# Shaping a minibinder for an archaeal DUF86 domain-containing protein

Target sequence: MKLLENILRFENHFKNAKKLNKKDISDYLVYNTLAMECFQTVNAIIEIGEYIVTKKRLGFPSTYREIFELLHQNQMMAEEVFNATKRLIFLS

Starting binder: MRVPSPEELREAFRDVVLAALFVEKLATEVDPGLAERGRDIRRQVLEALPDMDPPERPEVERARERSARLA

The two are predicted to dock like this:
Amino acid sequence: MKLLENILRFENHFKNAKKLNKKDISDYLVYNTLAMECFQTVNAIIEIGEYIVTKKRLGFPSTYREIFELLHQNQMMAEEVFNATKRLIFLS
Amino acid sequence: MRVPSPEELREAFRDVVLAALFVEKLATEVDPGLAERGRDIRRQVLEALPDMDPPERPEVERARERSARLA
């Protein structure tokens, strides 16, 4: 239930970001909304990661970055996806 | 700094597309009841691939090759 809810949140924000990314980003409203939607996808991914780390008892992360380090170490996240997630967390 | 340039924001979106692969994998592997979510996410990723302009993203290139064969 928690997992499904966060996946649906991720999907909703991802769909919105996808549509906005096709628009003219020099438009202030487009820029701000796209940034907000991308930020919300990161929040959803963090909550999903926390759920999995807890459910599978992978460890006790102290930071968001550590969540994804544990997932990567346990072969649940490919290297390129892990690097993208780290960049997103650093930006946000 | 939390105010990305427009270019940095485009790159952030590309990173979100890559991160969606994690969510898709999770949905398809963790719970059979989530398989429909995984398929929807896969479709959304495939729709986003033509708008990506990655210099060095082998995972994206492999996804494009799969999409081209399936489409």

The site is largely helical. Binder helix 1 lies along a nonpolar surface that includes target Tyr31, Phe14, Leu88 and Ile52, while helix 2 meets target Glu11 and Lys18, and helix 3 approaches target Glu80. All structures and outcomes here are computed predictions, not measurements.

Each mutant carries substitutions in the parent sequence, meaning the best binder so far.

## The start of helix 1 and its partners

Problem: What do glutamine in place of Leu9, phenylalanine in place of Val45 and asparagine in place of Asp51 do to predicted affinity? Leu9 rests on target Ile25, Tyr31, Leu34 and Ala35, and Val45 on target Phe14.

Solution: They lower it. Asn51 meets target Lys22, but Gln9 loses target Ile25 and Phe45 only grazes Phe14, suggesting poorer nonpolar packing.

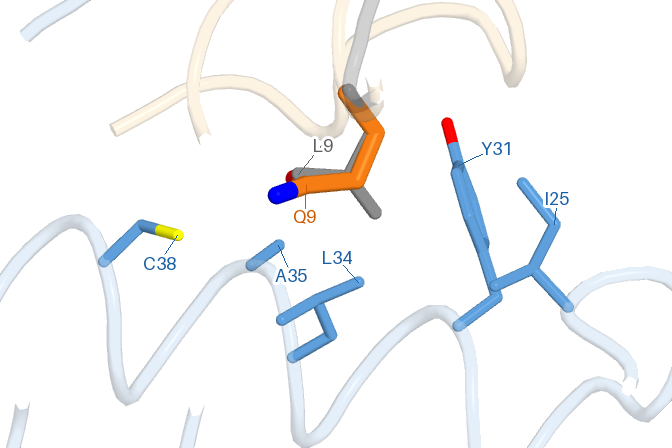
Glutamine (orange) in place of Leu9 (gray), with target Ile25, Tyr31, Leu34 and Ala35 (blue). Dashes in these pictures mark polar contacts in a single prediction; the description keeps to bonds found in a majority of the models.

Problem: With tyrosine in place of Leu9 and leucine in place of Gln44, which hydrogen-bonds to target Lys18, would predicted binding suffer?

Solution: Yes, it would. Tyr9 trades target Ile25 for Cys38, and Leu44 cannot make the hydrogen bond. Either loss could matter.

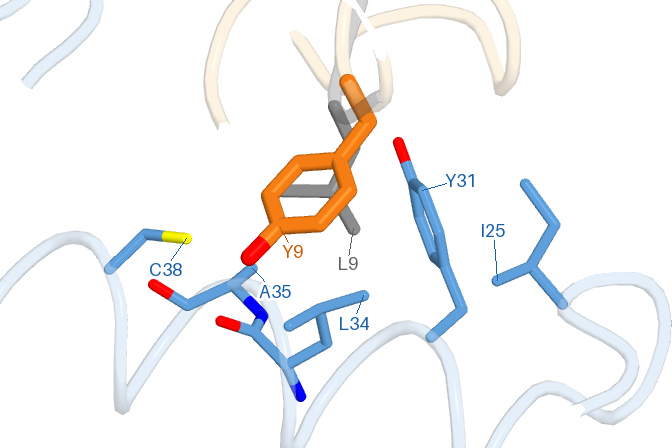
Tyrosine in place of Leu9, with target Ile25, Tyr31 and Cys38.

Problem: Is a mutant with leucine in place of Pro4 and alanine in place of Leu34 expected to keep, gain or lose binding? Pro4's backbone hydrogen-bonds to target Tyr31; binder Leu34 touches target Leu3 and Leu4.

Solution: It is predicted to gain, and becomes the parent sequence. Binder Leu4 keeps the backbone bond and reaches target Leu91, perhaps outweighing Ala34's reduced contact, though neither substitution is tested alone.

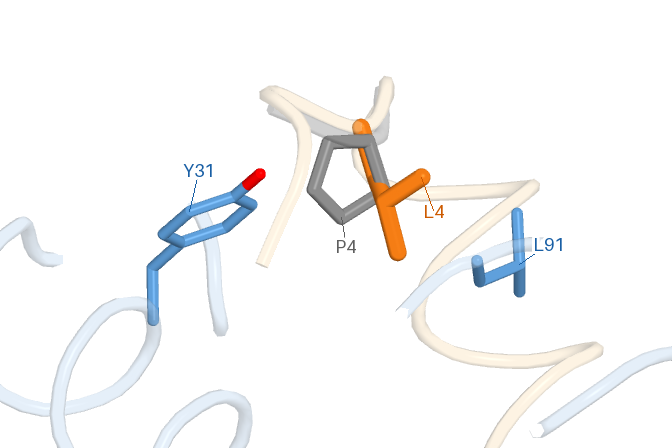
Leucine in place of Pro4, with target Tyr31 and Leu91.

Problem: What do aspartate in place of Leu9 and glycine in place of Leu21 do to modelled affinity? Leu9 touches target Tyr31, Leu34 and Ala35; Leu21 touches target Val81.

Solution: They lower it. Asp9 puts a charge against the same uncharged neighbours, probably at a cost, while Gly21 loses Val81 and may loosen the helix.

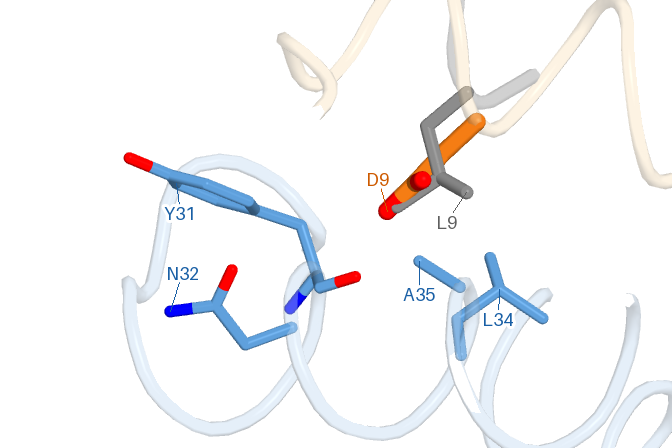
Aspartate in place of Leu9, with target Tyr31, Leu34 and Ala35.

Problem: Would predicted binding suffer with glycine in place of Ala12, which grazes target Leu88 and Leu91, and histidine in place of Asp31, which has no stable contact?

Solution: Yes, severely. Gly12 still grazes Leu88 and His31 finds no partner, so their contacts explain little. Glycine may destabilize helix 1.

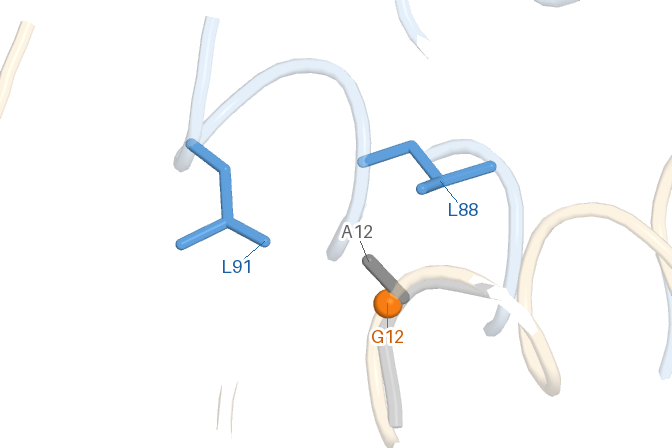
Glycine in place of Ala12, with target Leu88 and Leu91.

## The charged flank

Problem: Is a mutant with alanine in place of Val17, arginine in place of Asp40 and alanine in place of Arg66 expected to keep, gain or lose binding? Val17 touches target Phe14; Asp40 and Arg66 form salt bridges with target Lys15 and Glu80, respectively.

Solution: A large loss is predicted. Arg40 pairs with target Glu11, but both earlier bridges disappear and Ala17 offers Phe14 less surface, apparently a poor exchange.

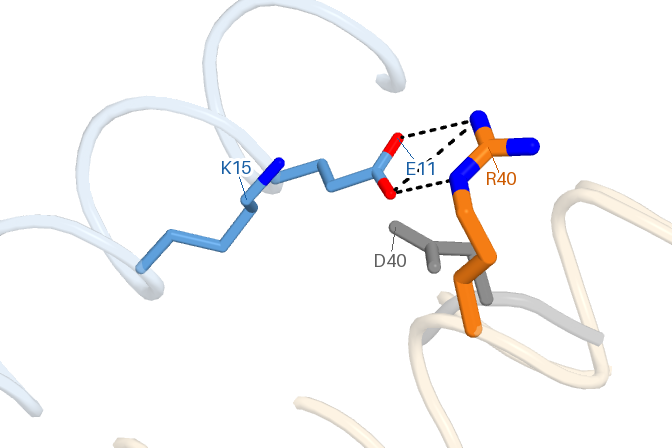
Arginine in place of Asp40, with target Glu11 and Lys15.

Problem: What do aspartate in place of Gln44, tyrosine in place of Asp51 and alanine in place of Arg66 do to computed affinity? Gln44 touches target Phe14, Lys15 and Lys18; Asp51 and Arg66 pair with target Lys22 and Glu80.

Solution: They lower it. Asp44 bridges to Lys15 and Lys18 but sits near target Glu11. That repulsion and the lost Lys22 and Glu80 bridges may outweigh the gain.

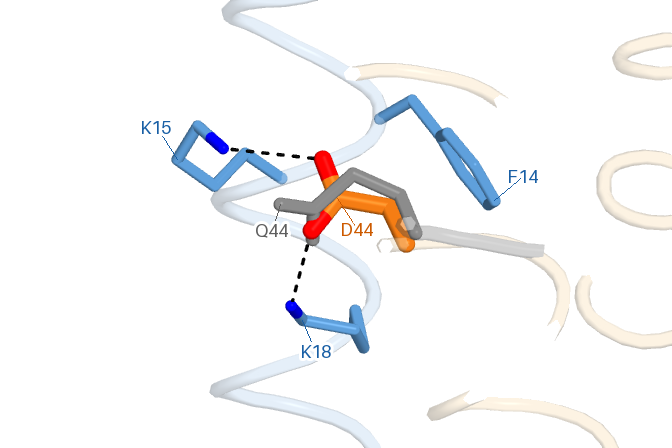
Aspartate in place of Gln44, with target Phe14, Lys15 and Lys18.

## The rims of the site

Problem: Would predicted binding suffer with phenylalanine in place of Leu4, isoleucine in place of Pro6 and methionine in place of Arg10? Leu4 meets target Tyr31 and Leu91, Pro6 touches target Ile25, and Arg10 hydrogen-bonds to target Asn21 and Lys23.

Solution: Yes. Phe4 keeps its partners and Ile6 adds Tyr31, but Met10 cannot supply arginine's hydrogen bonds, a likely cause.

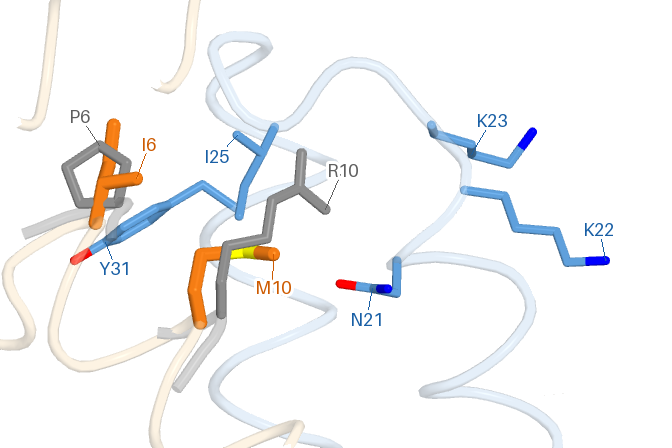
Methionine in place of Arg10 and isoleucine in place of Pro6, with target Asn21, Lys23, Ile25 and Tyr31.

Problem: Is a mutant with glutamine in place of Arg62 and glutamate in place of Ala63 expected to keep, gain or lose binding? Only Ala63 steadily touches the target, at Glu80.

Solution: It is predicted to keep it, and the parent sequence stays. Neither new residue engages the target, suggesting that this edge contributes little.

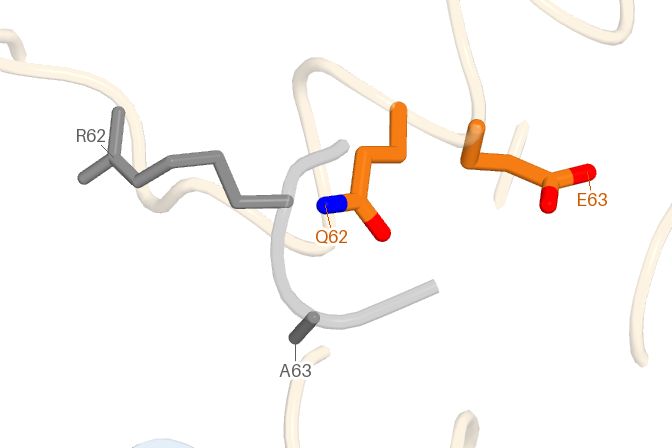
Glutamate in place of Ala63 and glutamine in place of Arg62, with the old binder overlaid on the new pose.

## Along the face of helix 1

Problem: What do tyrosine in place of Phe13 and alanine in place of Glu47 do to predicted affinity? Phe13 nestles among target Phe14, Ala17, Lys18, Asn21 and Cys38; Glu47 pairs with that lysine.

Solution: They lower it. Tyr13 loses Phe14, perhaps shifting to accommodate its hydroxyl, and Ala47 forfeits the salt bridge.

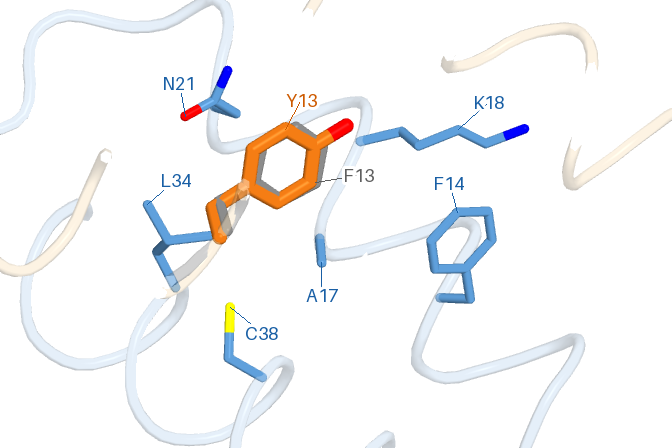
Tyrosine in place of Phe13, with target Phe14, Lys18 and Cys38.

Problem: Would modelled binding suffer with serine in place of Leu4, isoleucine in place of Val16 and methionine in place of Phe22? Leu4 meets target Tyr31 and Leu91; Val16, target Phe14, Cys38, Thr41 and Leu88; Phe22, target Leu71 and Met77.

Solution: Yes, greatly. Ser4 loses Leu91 and its backbone bond, and Met22 trades Leu71 for target Val81. Ile16 adds target Val42 but may crowd its pocket.

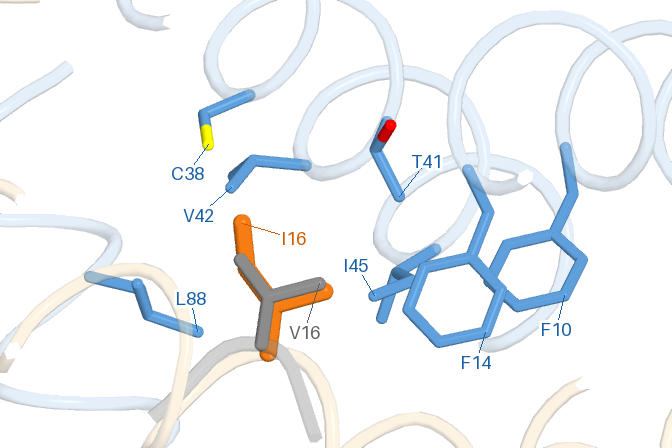
Isoleucine in place of Val16, with target Phe14, Cys38, Thr41, Val42 and Leu88.

Problem: Is a mutant with methionine in place of Phe13, alanine in place of Glu47 and glutamine in place of Glu59 expected to keep, gain or lose binding? Their target partners include Cys38, Lys18 and Glu80, respectively.

Solution: A large loss is predicted. Met13 misses Cys38, the Lys18 bridge disappears and Gln59 leaves Glu80. A flexible chain probably fills the pocket less well than a ring.

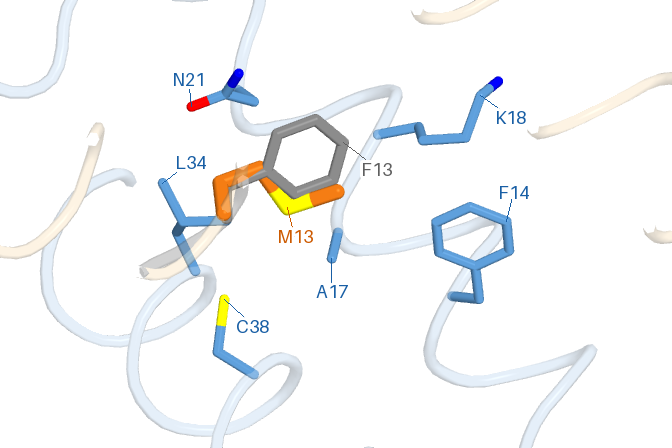
Methionine in place of Phe13, with target Phe14, Lys18 and Cys38.

Problem: What do tyrosine in place of Arg10 and arginine in place of Lys25 do to computed affinity? Arg10 bonds to target Asn21 and Lys23; Lys25 brushes target Gln75 and Met76.

Solution: They lower it. Arg25 remains marginal and Tyr10 holds no stable contact, again suggesting that Arg10's hydrogen bonds matter.

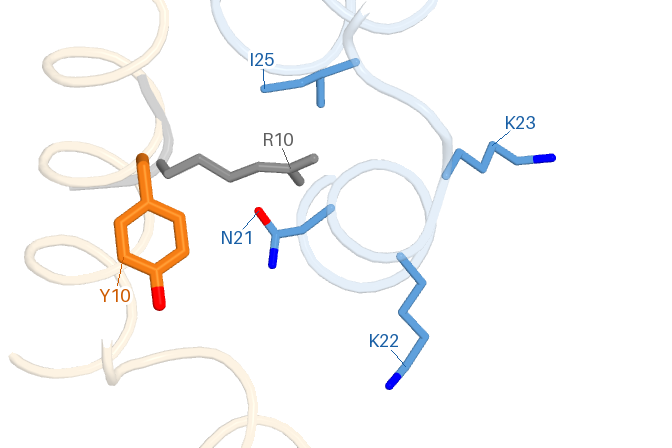
Tyrosine in place of Arg10, with target Asn21, Lys23 and Ile25.

Problem: Would predicted binding suffer with isoleucine in place of Ala12, tyrosine in place of Phe13 and glycine in place of Ala34? Both alanines only skim the target, while Phe13 lies against target Phe14.

Solution: Yes. Ile12 settles on target Leu91, but binder Leu4 loses that contact. Tyr13 again misses Phe14, and Gly34 may weaken helix 2.

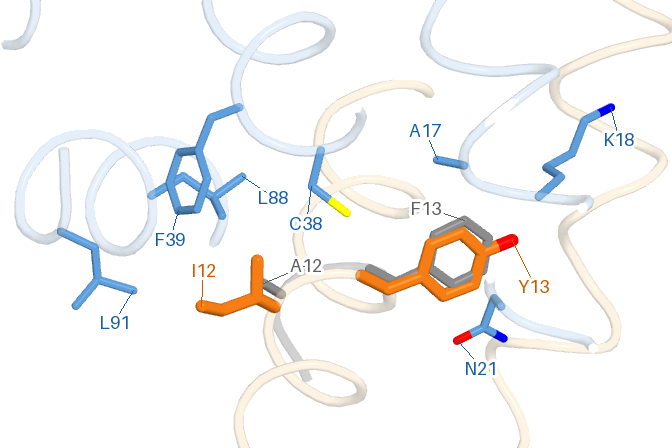
Tyrosine in place of Phe13 and isoleucine in place of Ala12, with target Lys18, Cys38 and Leu91.

Problem: Is a mutant with leucine in place of Arg2, lysine in place of Val23 and leucine in place of Glu59 expected to keep, gain or lose binding? Arg2 grazes target Leu91, Val23 meets target Ile7, Phe10, Ile45 and Ile48, and Glu59 touches target Glu80.

Solution: A large loss is predicted. Both leucines make only glancing contact, and Lys23 leaves the nonpolar pocket, which probably cannot accommodate a charge.

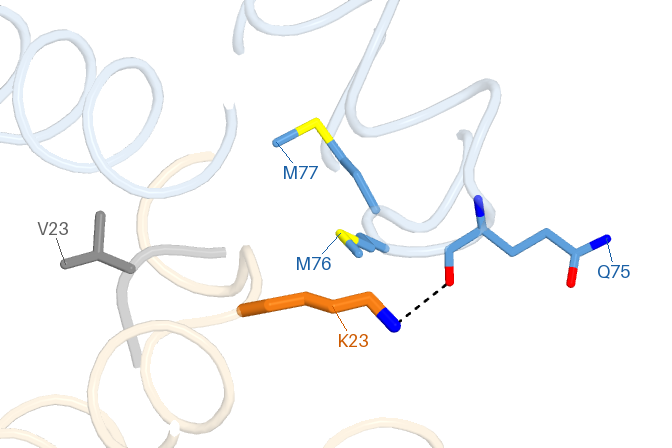
Lysine in place of Val23, with target Gln75, Met76 and Met77, and the old binder overlaid on the new pose.

Problem: What do leucine in place of Val16, arginine in place of Ala34 and tyrosine in place of Arg62 do to modelled affinity? Val16 sits between target Phe14 and Leu88; the others make little or no contact.

Solution: They lower it sharply, although Leu16 keeps valine's partners, Arg34 reaches target Leu4 and Tyr62 meets target Glu80. Binder Phe13 loses target Cys38 and binder Val23 loses target Ile45, so extra bulk may be prying the surfaces apart.

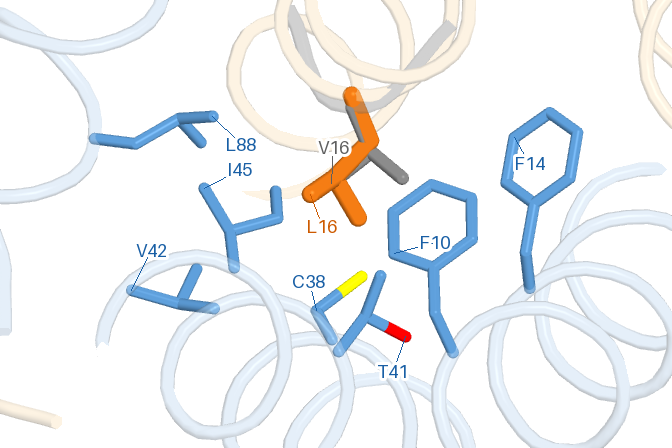
Leucine in place of Val16, with target Phe14, Cys38, Ile45 and Leu88.

## The helix ends

Problem: Would predicted binding suffer with valine in place of Leu26, glutamine in place of Glu29 and glutamate in place of Gly33? Leu26 touches target Ile52, Glu29 has no stable partner, and Gly33 grazes target Leu4.

Solution: No, it would improve, and this mutant becomes the parent sequence. Val26 adds target Leu3 and Ile48, while Gln29 and Glu33 gain no contacts. A snugger fit may help, as may removing glycine from helix 2; the effects cannot be separated.

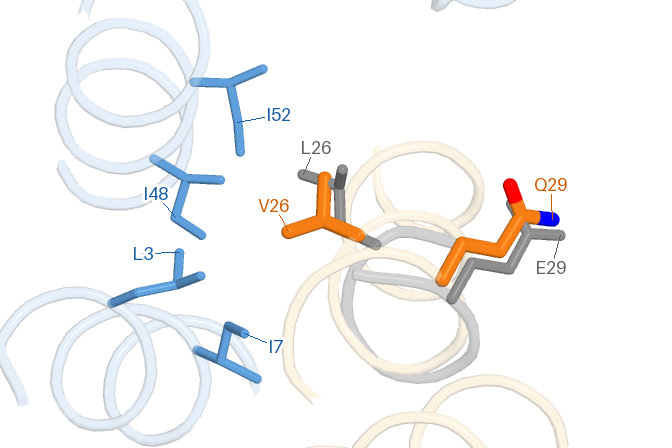
Valine in place of Leu26 and glutamine in place of Glu29, with target Leu3, Ile48 and Ile52.

Problem: Is a mutant with glycine in place of Ala63 and proline in place of Ala71 expected to keep, gain or lose binding? Neither alanine steadily touches the target now.

Solution: It is predicted to keep it, probably because both positions remain outside the interface. The parent sequence stays.

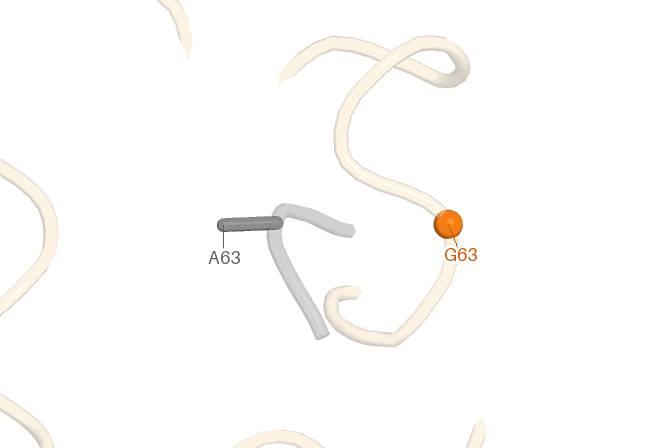
Glycine in place of Ala63, with the old binder overlaid on the new pose.

## The whole interface

The best design carries Leu4, Val26, Gln29, Glu33 and Ala34. Its interface is confidently modelled, and it is predicted to bind better than the starting binder.

Final binder: MRVLSPEELREAFRDVVLAALFVEKVATQVDPEAAERGRDIRRQVLEALPDMDPPERPEVERARERSARLA

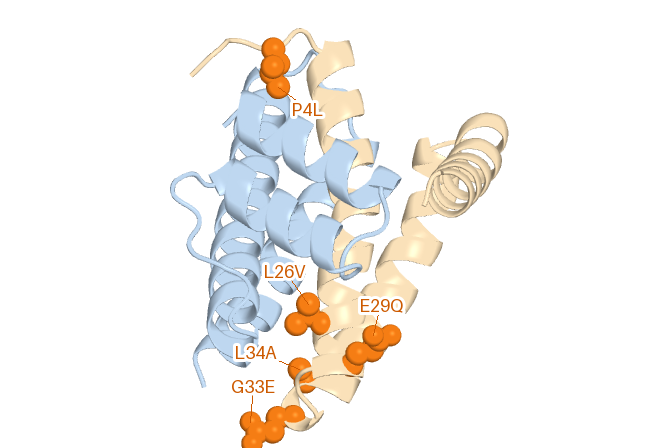
The final complex, with the target pale blue, the binder pale orange and substituted side chains as orange spheres.

Because the substitutions come in groups, preferences at single positions are inferences. The predictions favor a closely fitted nonpolar face on binder helix 1: leucine at 9, phenylalanine at 13 and 22, and compact valines at 16, 23 and 26, extended by leucine at 4 in the preceding loop. Around it, they favor binder Arg10 hydrogen-bonding to target Asn21 and Lys23, and binder Glu47 pairing with target Lys18.

They disfavor polar or charged side chains at binder positions 9 and 23, extra bulk at 16, replacement of Arg10 or Phe13, and glycine within helix 1. A new salt bridge at the charged flank does not appear to repay the loss of existing ones.